# A minibinder against a bacterial RelE/ParE family toxin

An arginine stands on one of the target's helices, offering a partner both a charged tip and a long stem to lean against. Nearby are more basic side chains, two tryptophans on strands and a loop bearing neighbouring glutamates. This is our site, on a RelE/ParE family toxin from a bacterial type II toxin-antitoxin system.

Here is the target: MTENTRPIGWVRAARKALAAFPPVVQDRINSALTIAAEGSKADIAKPLTGLGPRVMQVAVRYRTDTYRAVYTTEFKEELWVLHAFKKKSKKGVRTPRLEVELLRARLGHLRLELRK

And here is the starting minibinder, 67 residues long: GPTPAERERMRRFLESQKRIFKLAGFDSEAEAMAFFRQNLSAQPLLQPFAPYLIREYRAFVRRELAR

Structure prediction before any mutation:
Amino acid sequence: MTENTRPIGWVRAARKALAAFPPVVQDRINSALTIAAEGSKADIAKPLTGLGPRVMQVAVRYRTDTYRAVYTTEFKEELWVLHAFKKKSKKGVRTPRLEVELLRARLGHLRLELRK
Amino acid sequence: GPTPAERERMRRFLESQKRIFKLAGFDSEAEAMAFFRQNLSAQPLLQPFAPYLIREYRAFVRRELAR
Repeated sequence: MTENTRPIGWVRAARKALAAFPPVVQDRINSALTIAAEGSKADIAKPLTGLGPRVMQVAVRYRTDTYRAVYTTEFKEELWVLHAFKKKSKKGVRTPRLEVELLRARLGHLRLELRK
Repeated sequence: GPTPAERERMRRFLESQKRIFKLAGFDSEAEAMAFFRQNLSAQPLLQPFAPYLIREYRAFVRRELAR
């Protein structure tokens, strides 16, 4: 392992949302983010279609809900968590479009602020 | 003392943590330091310099929160 682990950064809203998840869900998401920060990919992480190859989604099922966190590996100096949210199993259709638009906005803002 | 490579590694880590502070919107020193320590714990090559890195970052956080 010749490269250092990337520090993990959190958009404020994503940090706040994760803090409200059940502790076991937080642990599983944080474990996946640690793997990503090290340059690998957790089994529960998959590319998020429509936002380029660097945007990844982690999904954790717990009881009747699915919890998701979205991160990007685009930046060399940090792994950035863009979004975290809970999704009930019956509401998948209407939520994805609004989430994608939110993610595009947050990613655009990060690109401007970090400027490589 | 640290080598040039070690100094550059420390500099890049601190700059990264300052970016994270500004963009994550931490409202308290305690919160900022908790995330900093978590990120630092994942940096084995920086561990010999942890006391220095903690002091430098804490000073930065205190200056930013005083603004």

All structures and binding effects here are computed estimates, untested at the bench.

That arginine is the target's Arg15, and the binder meets it with the end of helix 1, the following loop and helix 2. Helix 1 also lies across the target's Pro7, Glu78 and Trp80, while helix 2 reaches toward the target's Thr5. We compare each mutant with the running best, initially the starting design.

## The two contacting helices and their surroundings

We begin with Phe35→Trp and Gln43→Asn together in the binder: a large predicted regression from the running best. Tryptophan rests against the target's Trp10 and Arg15 as phenylalanine does, and asparagine keeps the hydrogen bond to the target's Thr5 backbone. The binder's Ala42 even adds a backbone hydrogen bond to Thr5. These contacts don't explain the loss, and we can't separate the two substitutions. Both are dropped.

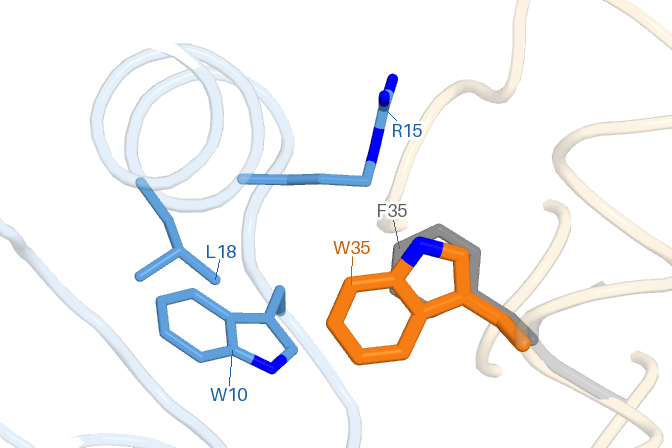
Binder Phe35→Trp beside target Trp10, Arg15 and Leu18, with the old side chain gray, the new one orange and target residues blue. Only one of the repeated predictions is pictured each time, with dashes for its possible hydrogen bonds; a bond that most other predictions lack is treated as absent in the text.

Arg19→Thr, in helix 1, is predicted to weaken binding greatly. The binder's arginine forms a salt bridge with the target's Glu78 and lies against its Leu114. Threonine, short and neutral, only grazes the target's Trp80 and Leu114. Losing both reach and charge is the likely cost, and Arg19 stays.

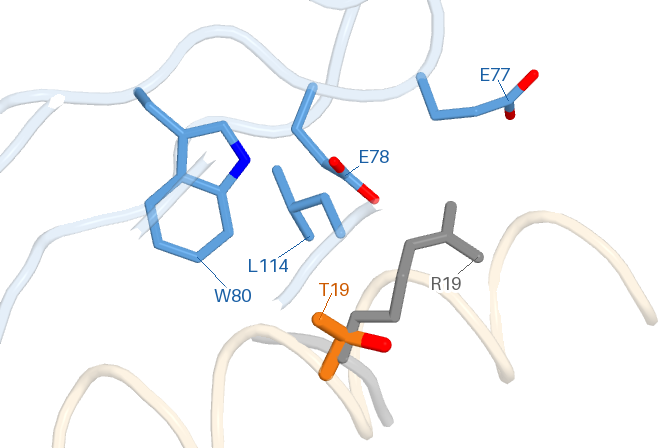
Binder Arg19→Thr with target Glu77, Glu78, Trp80 and Leu114.

In terms of predicted binding, Gln43→Glu makes the binder far inferior to the running best. Glutamine, in the loop after helix 2, hydrogen-bonds to the backbone of the target's Thr5; with glutamate, no reliable bound arrangement emerges. An amide can donate a hydrogen bond and a carboxylate cannot, which may be the difference. We keep Gln43.

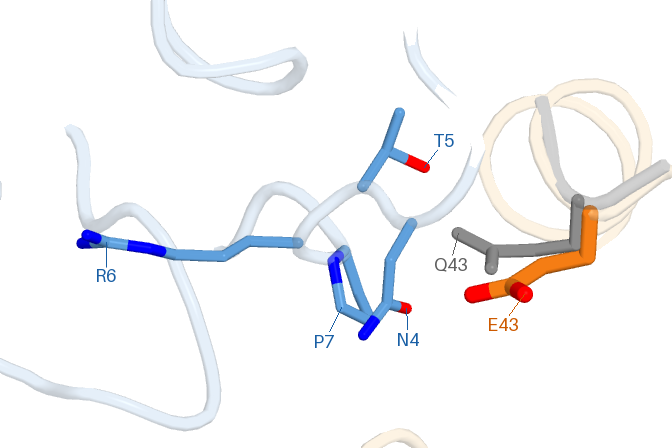
Binder Gln43→Glu with target Asn4, Thr5, Arg6 and Pro7.

Should the binder carry Ala59→Arg, its affinity is expected to hold roughly steady. This position is on helix 3, where neither side chain makes lasting contact with the target, so the added charge apparently finds no partner. Ala59 remains.

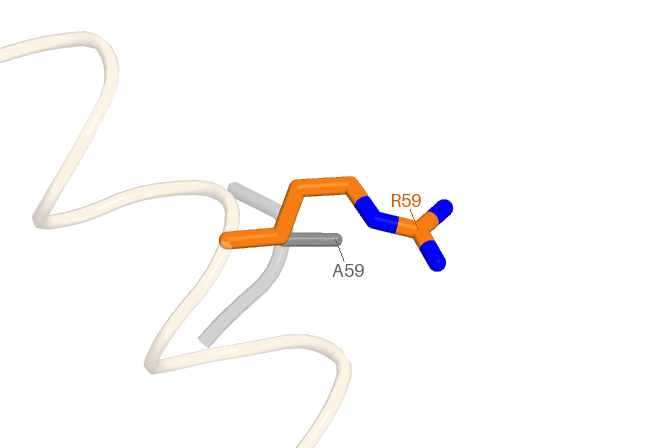
Binder Ala59→Arg, with no target residue close enough to draw.

The Ile20→Phe mutant's modelled grip on the target is far looser than before. From helix 1, isoleucine nestles against the target's Gly9, Glu78 and Trp80, whereas phenylalanine can't be placed with confidence. Both are hydrophobic, so shape is the probable issue: a broad, rigid ring may not fit where a compact branched chain does. Ile20 stays.

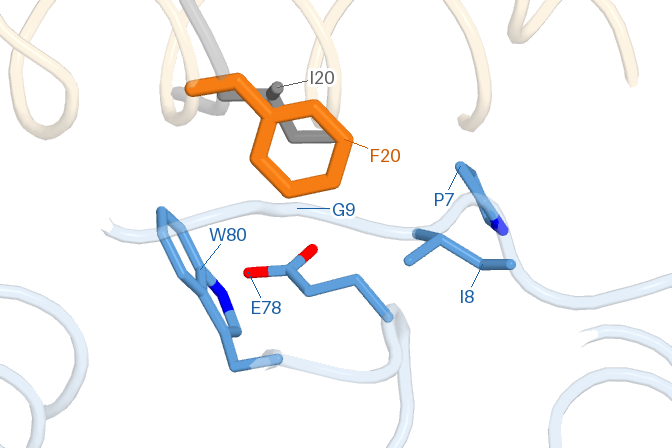
Binder Ile20→Phe with target Pro7, Ile8, Gly9, Glu78 and Trp80.

For Glu6→Asp, the model reports essentially unaltered binding. Early in the binder's helix 1, neither acid engages the target steadily, and shortening the side chain preserves its charge. We stay with Glu6.

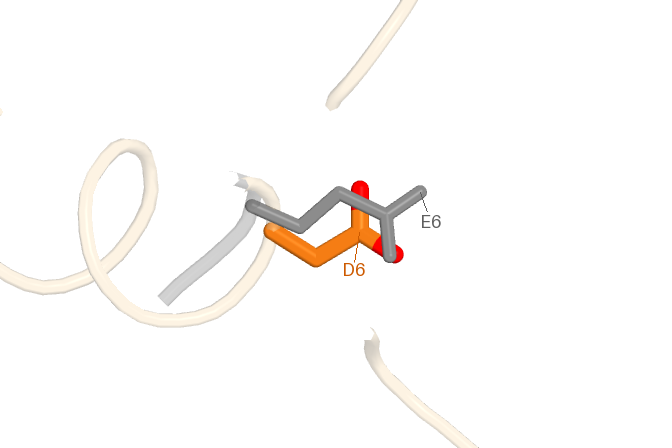
Binder Glu6→Asp, with no target residue near enough to show.

## Around the target's strands

Next comes Met10→Ile with Ala42→Arg: a predicted improvement on the running best. Binder position 10, in helix 1, has no stable target contact before or after. On helix 2, Ala42 touches only the target's Thr5, while arginine keeps that contact, reaches Ile8 and hydrogen-bonds to Thr34. That longer reach is the more plausible source of the gain, though no mutant isolates it. Both substitutions enter the running best.

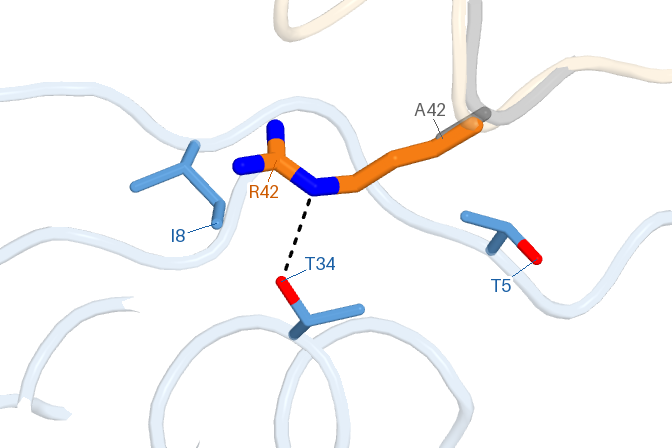
Binder Ala42→Arg with target Thr5, Ile8 and Thr34.

Phe35→Asp strengthens predicted binding. The binder gives up an aromatic ring lying against the target's Trp10 and Arg15 for a small acid that merely brushes Ile8 and Trp10. Elsewhere, though, binder Glu31 gains a salt bridge to target Lys16, and binder Ser16 gains a hydrogen bond to the backbone of target Glu77.

Perhaps removing the ring lets the helices settle differently, and a negative charge may suit the target's basic patch nearby. Notice that a substitution can help while making less contact itself. Asp35 is carried forward.

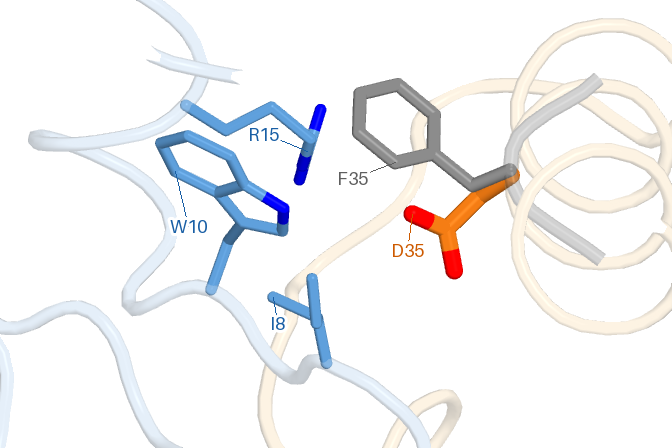
Binder Phe35→Asp with target Ile8, Trp10 and Arg15.

As a partner for the target, the Arg19→Phe mutant is computed to be far inferior to the running best. Arginine's salt bridge to target Glu78 and its contact with Leu114 give way to an uncertain placement. A small polar residue and a large hydrophobic one have now both fared badly here, which suggests that a positive charge on a long side chain matters. We retain Arg19.

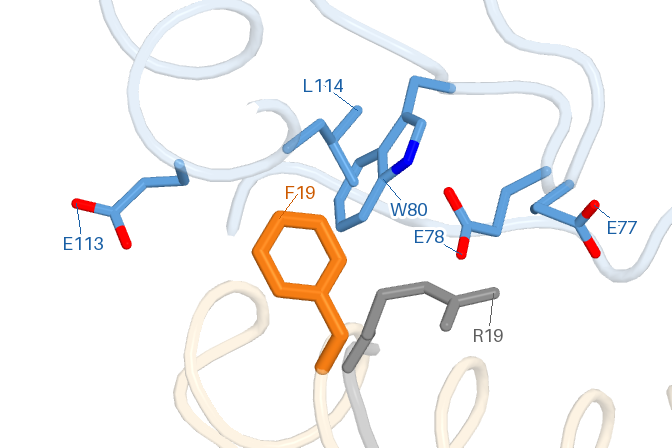
Binder Arg19→Phe with target Glu77, Glu78, Trp80, Glu113 and Leu114.

If we put Glu6→Asp into the present running best, predicted affinity holds about level. Binder position 6 again has no lasting contact with the target. A backbone hydrogen bond from binder Gly25 to target Arg15 disappears, without evident cost. The substitution isn't kept.

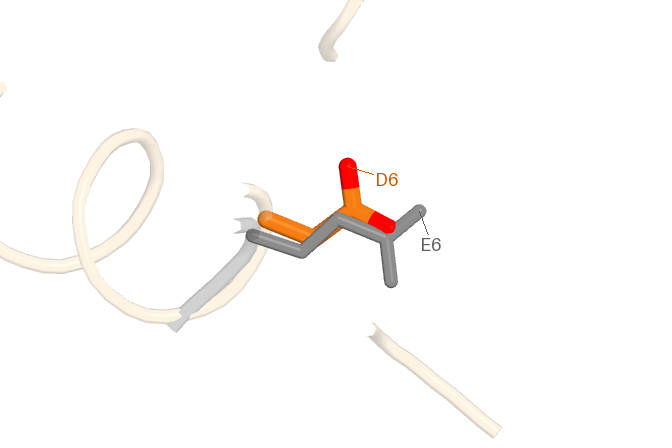
Binder Glu6→Asp, with no target residue within drawing distance.

With Asp35→His, the binder's predicted grip is looser than before. Aspartate skims the target's Ile8 and Trp10, and histidine skims only Trp10. The links that arrived with aspartate also vanish: binder Ser16 to the target's Glu77 backbone, and binder Glu31 to target Lys16. This supports the idea that small size, negative charge or both suit position 35 better than a ring. Asp35 stays.

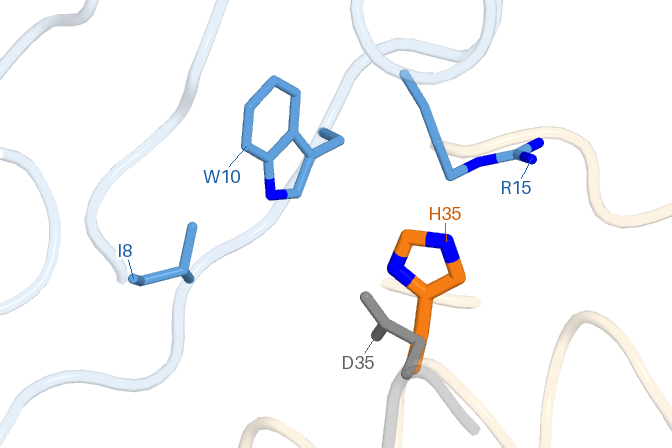
Binder Asp35→His with target Ile8, Trp10 and Arg15.

## Helix 1 and the turn into helix 2

The model's answer for Ala24→Gly is improved binding. At the end of helix 1, either residue hydrogen-bonds through its backbone to the target's Arg15. The visible change is a turn earlier, where binder Ile20 now also meets target Pro7. Glycine allows backbone angles that alanine disfavors, and that freedom may let the helix seat more closely. Gly24 joins the running best.

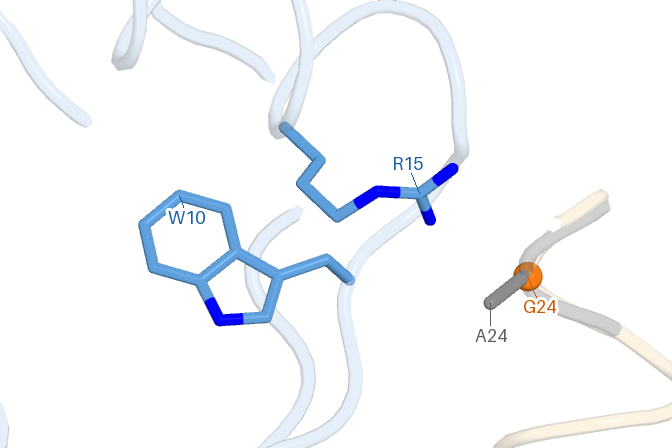
Binder Ala24→Gly with target Trp10 and Arg15.

Now Ser16→Leu, in helix 1: a predicted regression from the running best. Serine sits against the target's Glu78, hydrogen-bonding to it and to the backbone of Glu77. Leucine has no hydroxyl and instead leans on the target's Pro7 and Glu77.

The neighbours feel it too. Binder Phe13 loses target Pro7, and binder Ile20 loses target Glu78 and Trp80, although binder Arg42 gains a backbone hydrogen bond to target Thr5. The extra bulk seems to disturb the surrounding fit, and we keep Ser16.

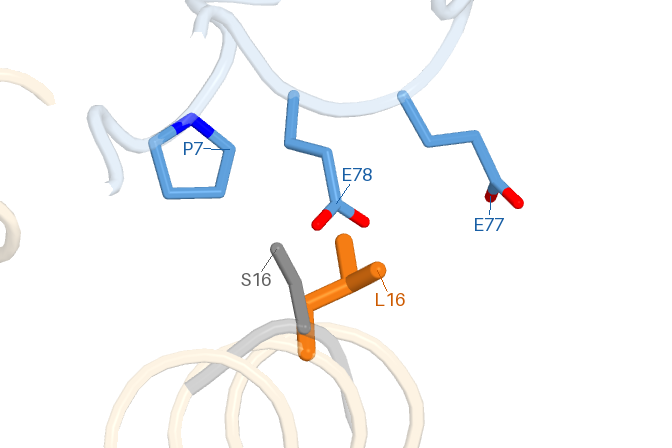
Binder Ser16→Leu with target Pro7, Glu77 and Glu78.

Gly25→Leu sharply weakens modelled binding. This loop glycine makes backbone hydrogen bonds to the target's Arg12 and Arg15. Leucine keeps the bond to Arg12 and rests against that residue, but loses the bond to Arg15. Since that same bond disappears harmlessly with Glu6→Asp, its loss is unlikely to be the whole story. The turn may need a conformation that glycine adopts more easily. Gly25 remains.

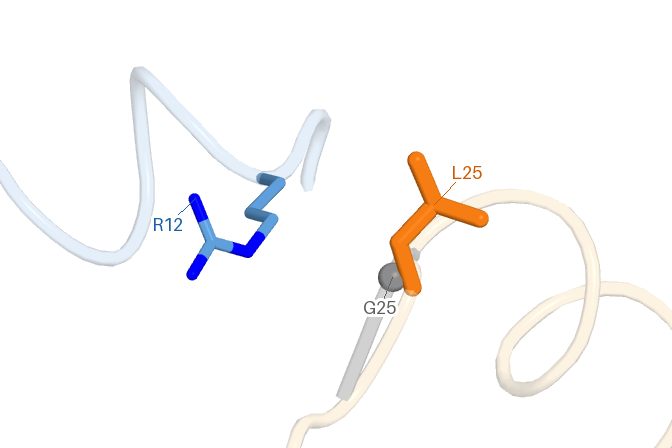
Binder Gly25→Leu with target Arg12.

For predicted binding, Gln38→Thr leaves the binder about on par with the running best. Glutamine, on helix 2, has only a glancing contact with the target's Asn30, and threonine has none that persists. Binder Ser16 loses its bond to the target's Glu77 backbone, suggesting that this bond alone isn't decisive. We stay with Gln38.

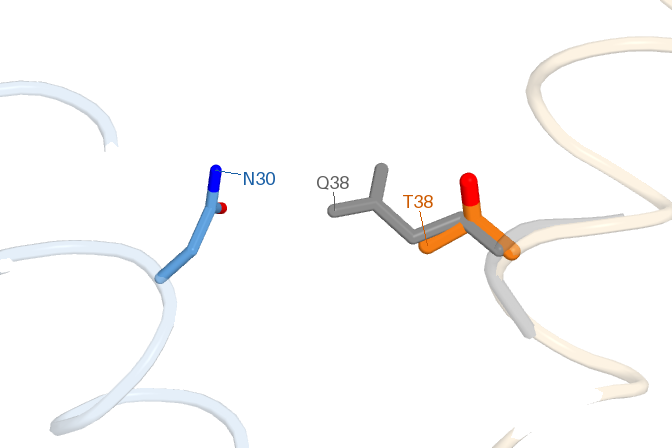
Binder Gln38→Thr with target Asn30.

Should the binder carry Asp27→Pro, its affinity is expected to fall. In the running best, this loop aspartate forms salt bridges with the target's Arg12 and Lys16. Proline is uncharged and just reaches target Arg15, and binder Glu31 also loses its salt bridges to target Arg15 and Lys16. Besides removing a charge, proline's constrained backbone may shift the start of helix 2. Asp27 stays.

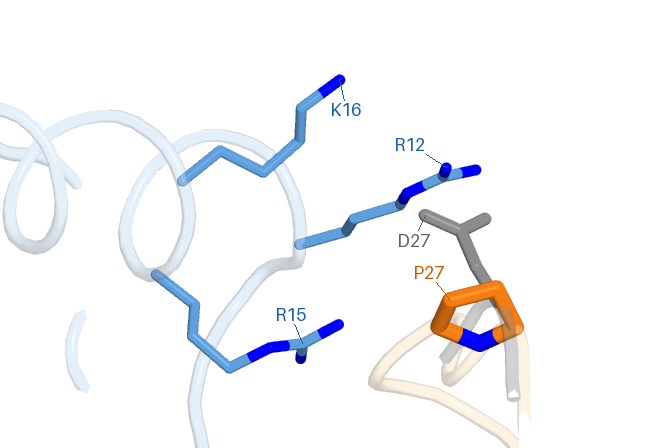
Binder Asp27→Pro with target Arg12, Arg15 and Lys16.

## The interface as a whole

The overall best design carries Met10→Ile, Ala24→Gly, Phe35→Asp and Ala42→Arg. It is predicted to bind far better than the starting design, and its interface is modelled with confidence.

Here is its sequence: GPTPAERERIRRFLESQKRIFKLGGFDSEAEAMADFRQNLSRQPLLQPFAPYLIREYRAFVRRELAR

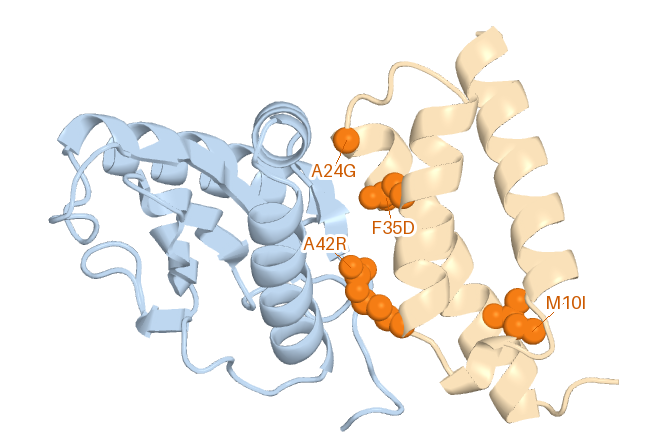
The whole final complex, with the target pale blue, the binder pale orange and the side chains that differ from the start as orange spheres.

So what does this target want? Along the binder's helix 1, the predictions favor hydrophobic Phe13, Ile20 and Leu23 across the target's Pro7, Gly9 and Trp80, though only position 20 is varied here. Beside them, they favor a small hydrogen-bonding Ser16 and a long, positive Arg19 facing target Glu78. The binder's own Arg12 also pairs with target Glu77.

Opposite the target's Arg12, Arg15 and Lys16, they favor glycines at binder positions 24 and 25, whose backbones do the hydrogen bonding, followed by Phe26 against Arg15 and acids at 27 and 31. Farther along the binder, the preferred design has a small acid at 35, amides at 39 and 43 to meet the target's backbone, and an arginine at 42 reaching target Thr34, a substitution seen only alongside Ile10.

The predictions argue against bulky replacements at binder positions 16, 20 and 25, rings at 35, loss of the positive charge at 19, proline at 27 and glutamate at 43. The substitutions tried at 6, 38 and 59, where the binder has little or no contact with the target, make little predicted difference.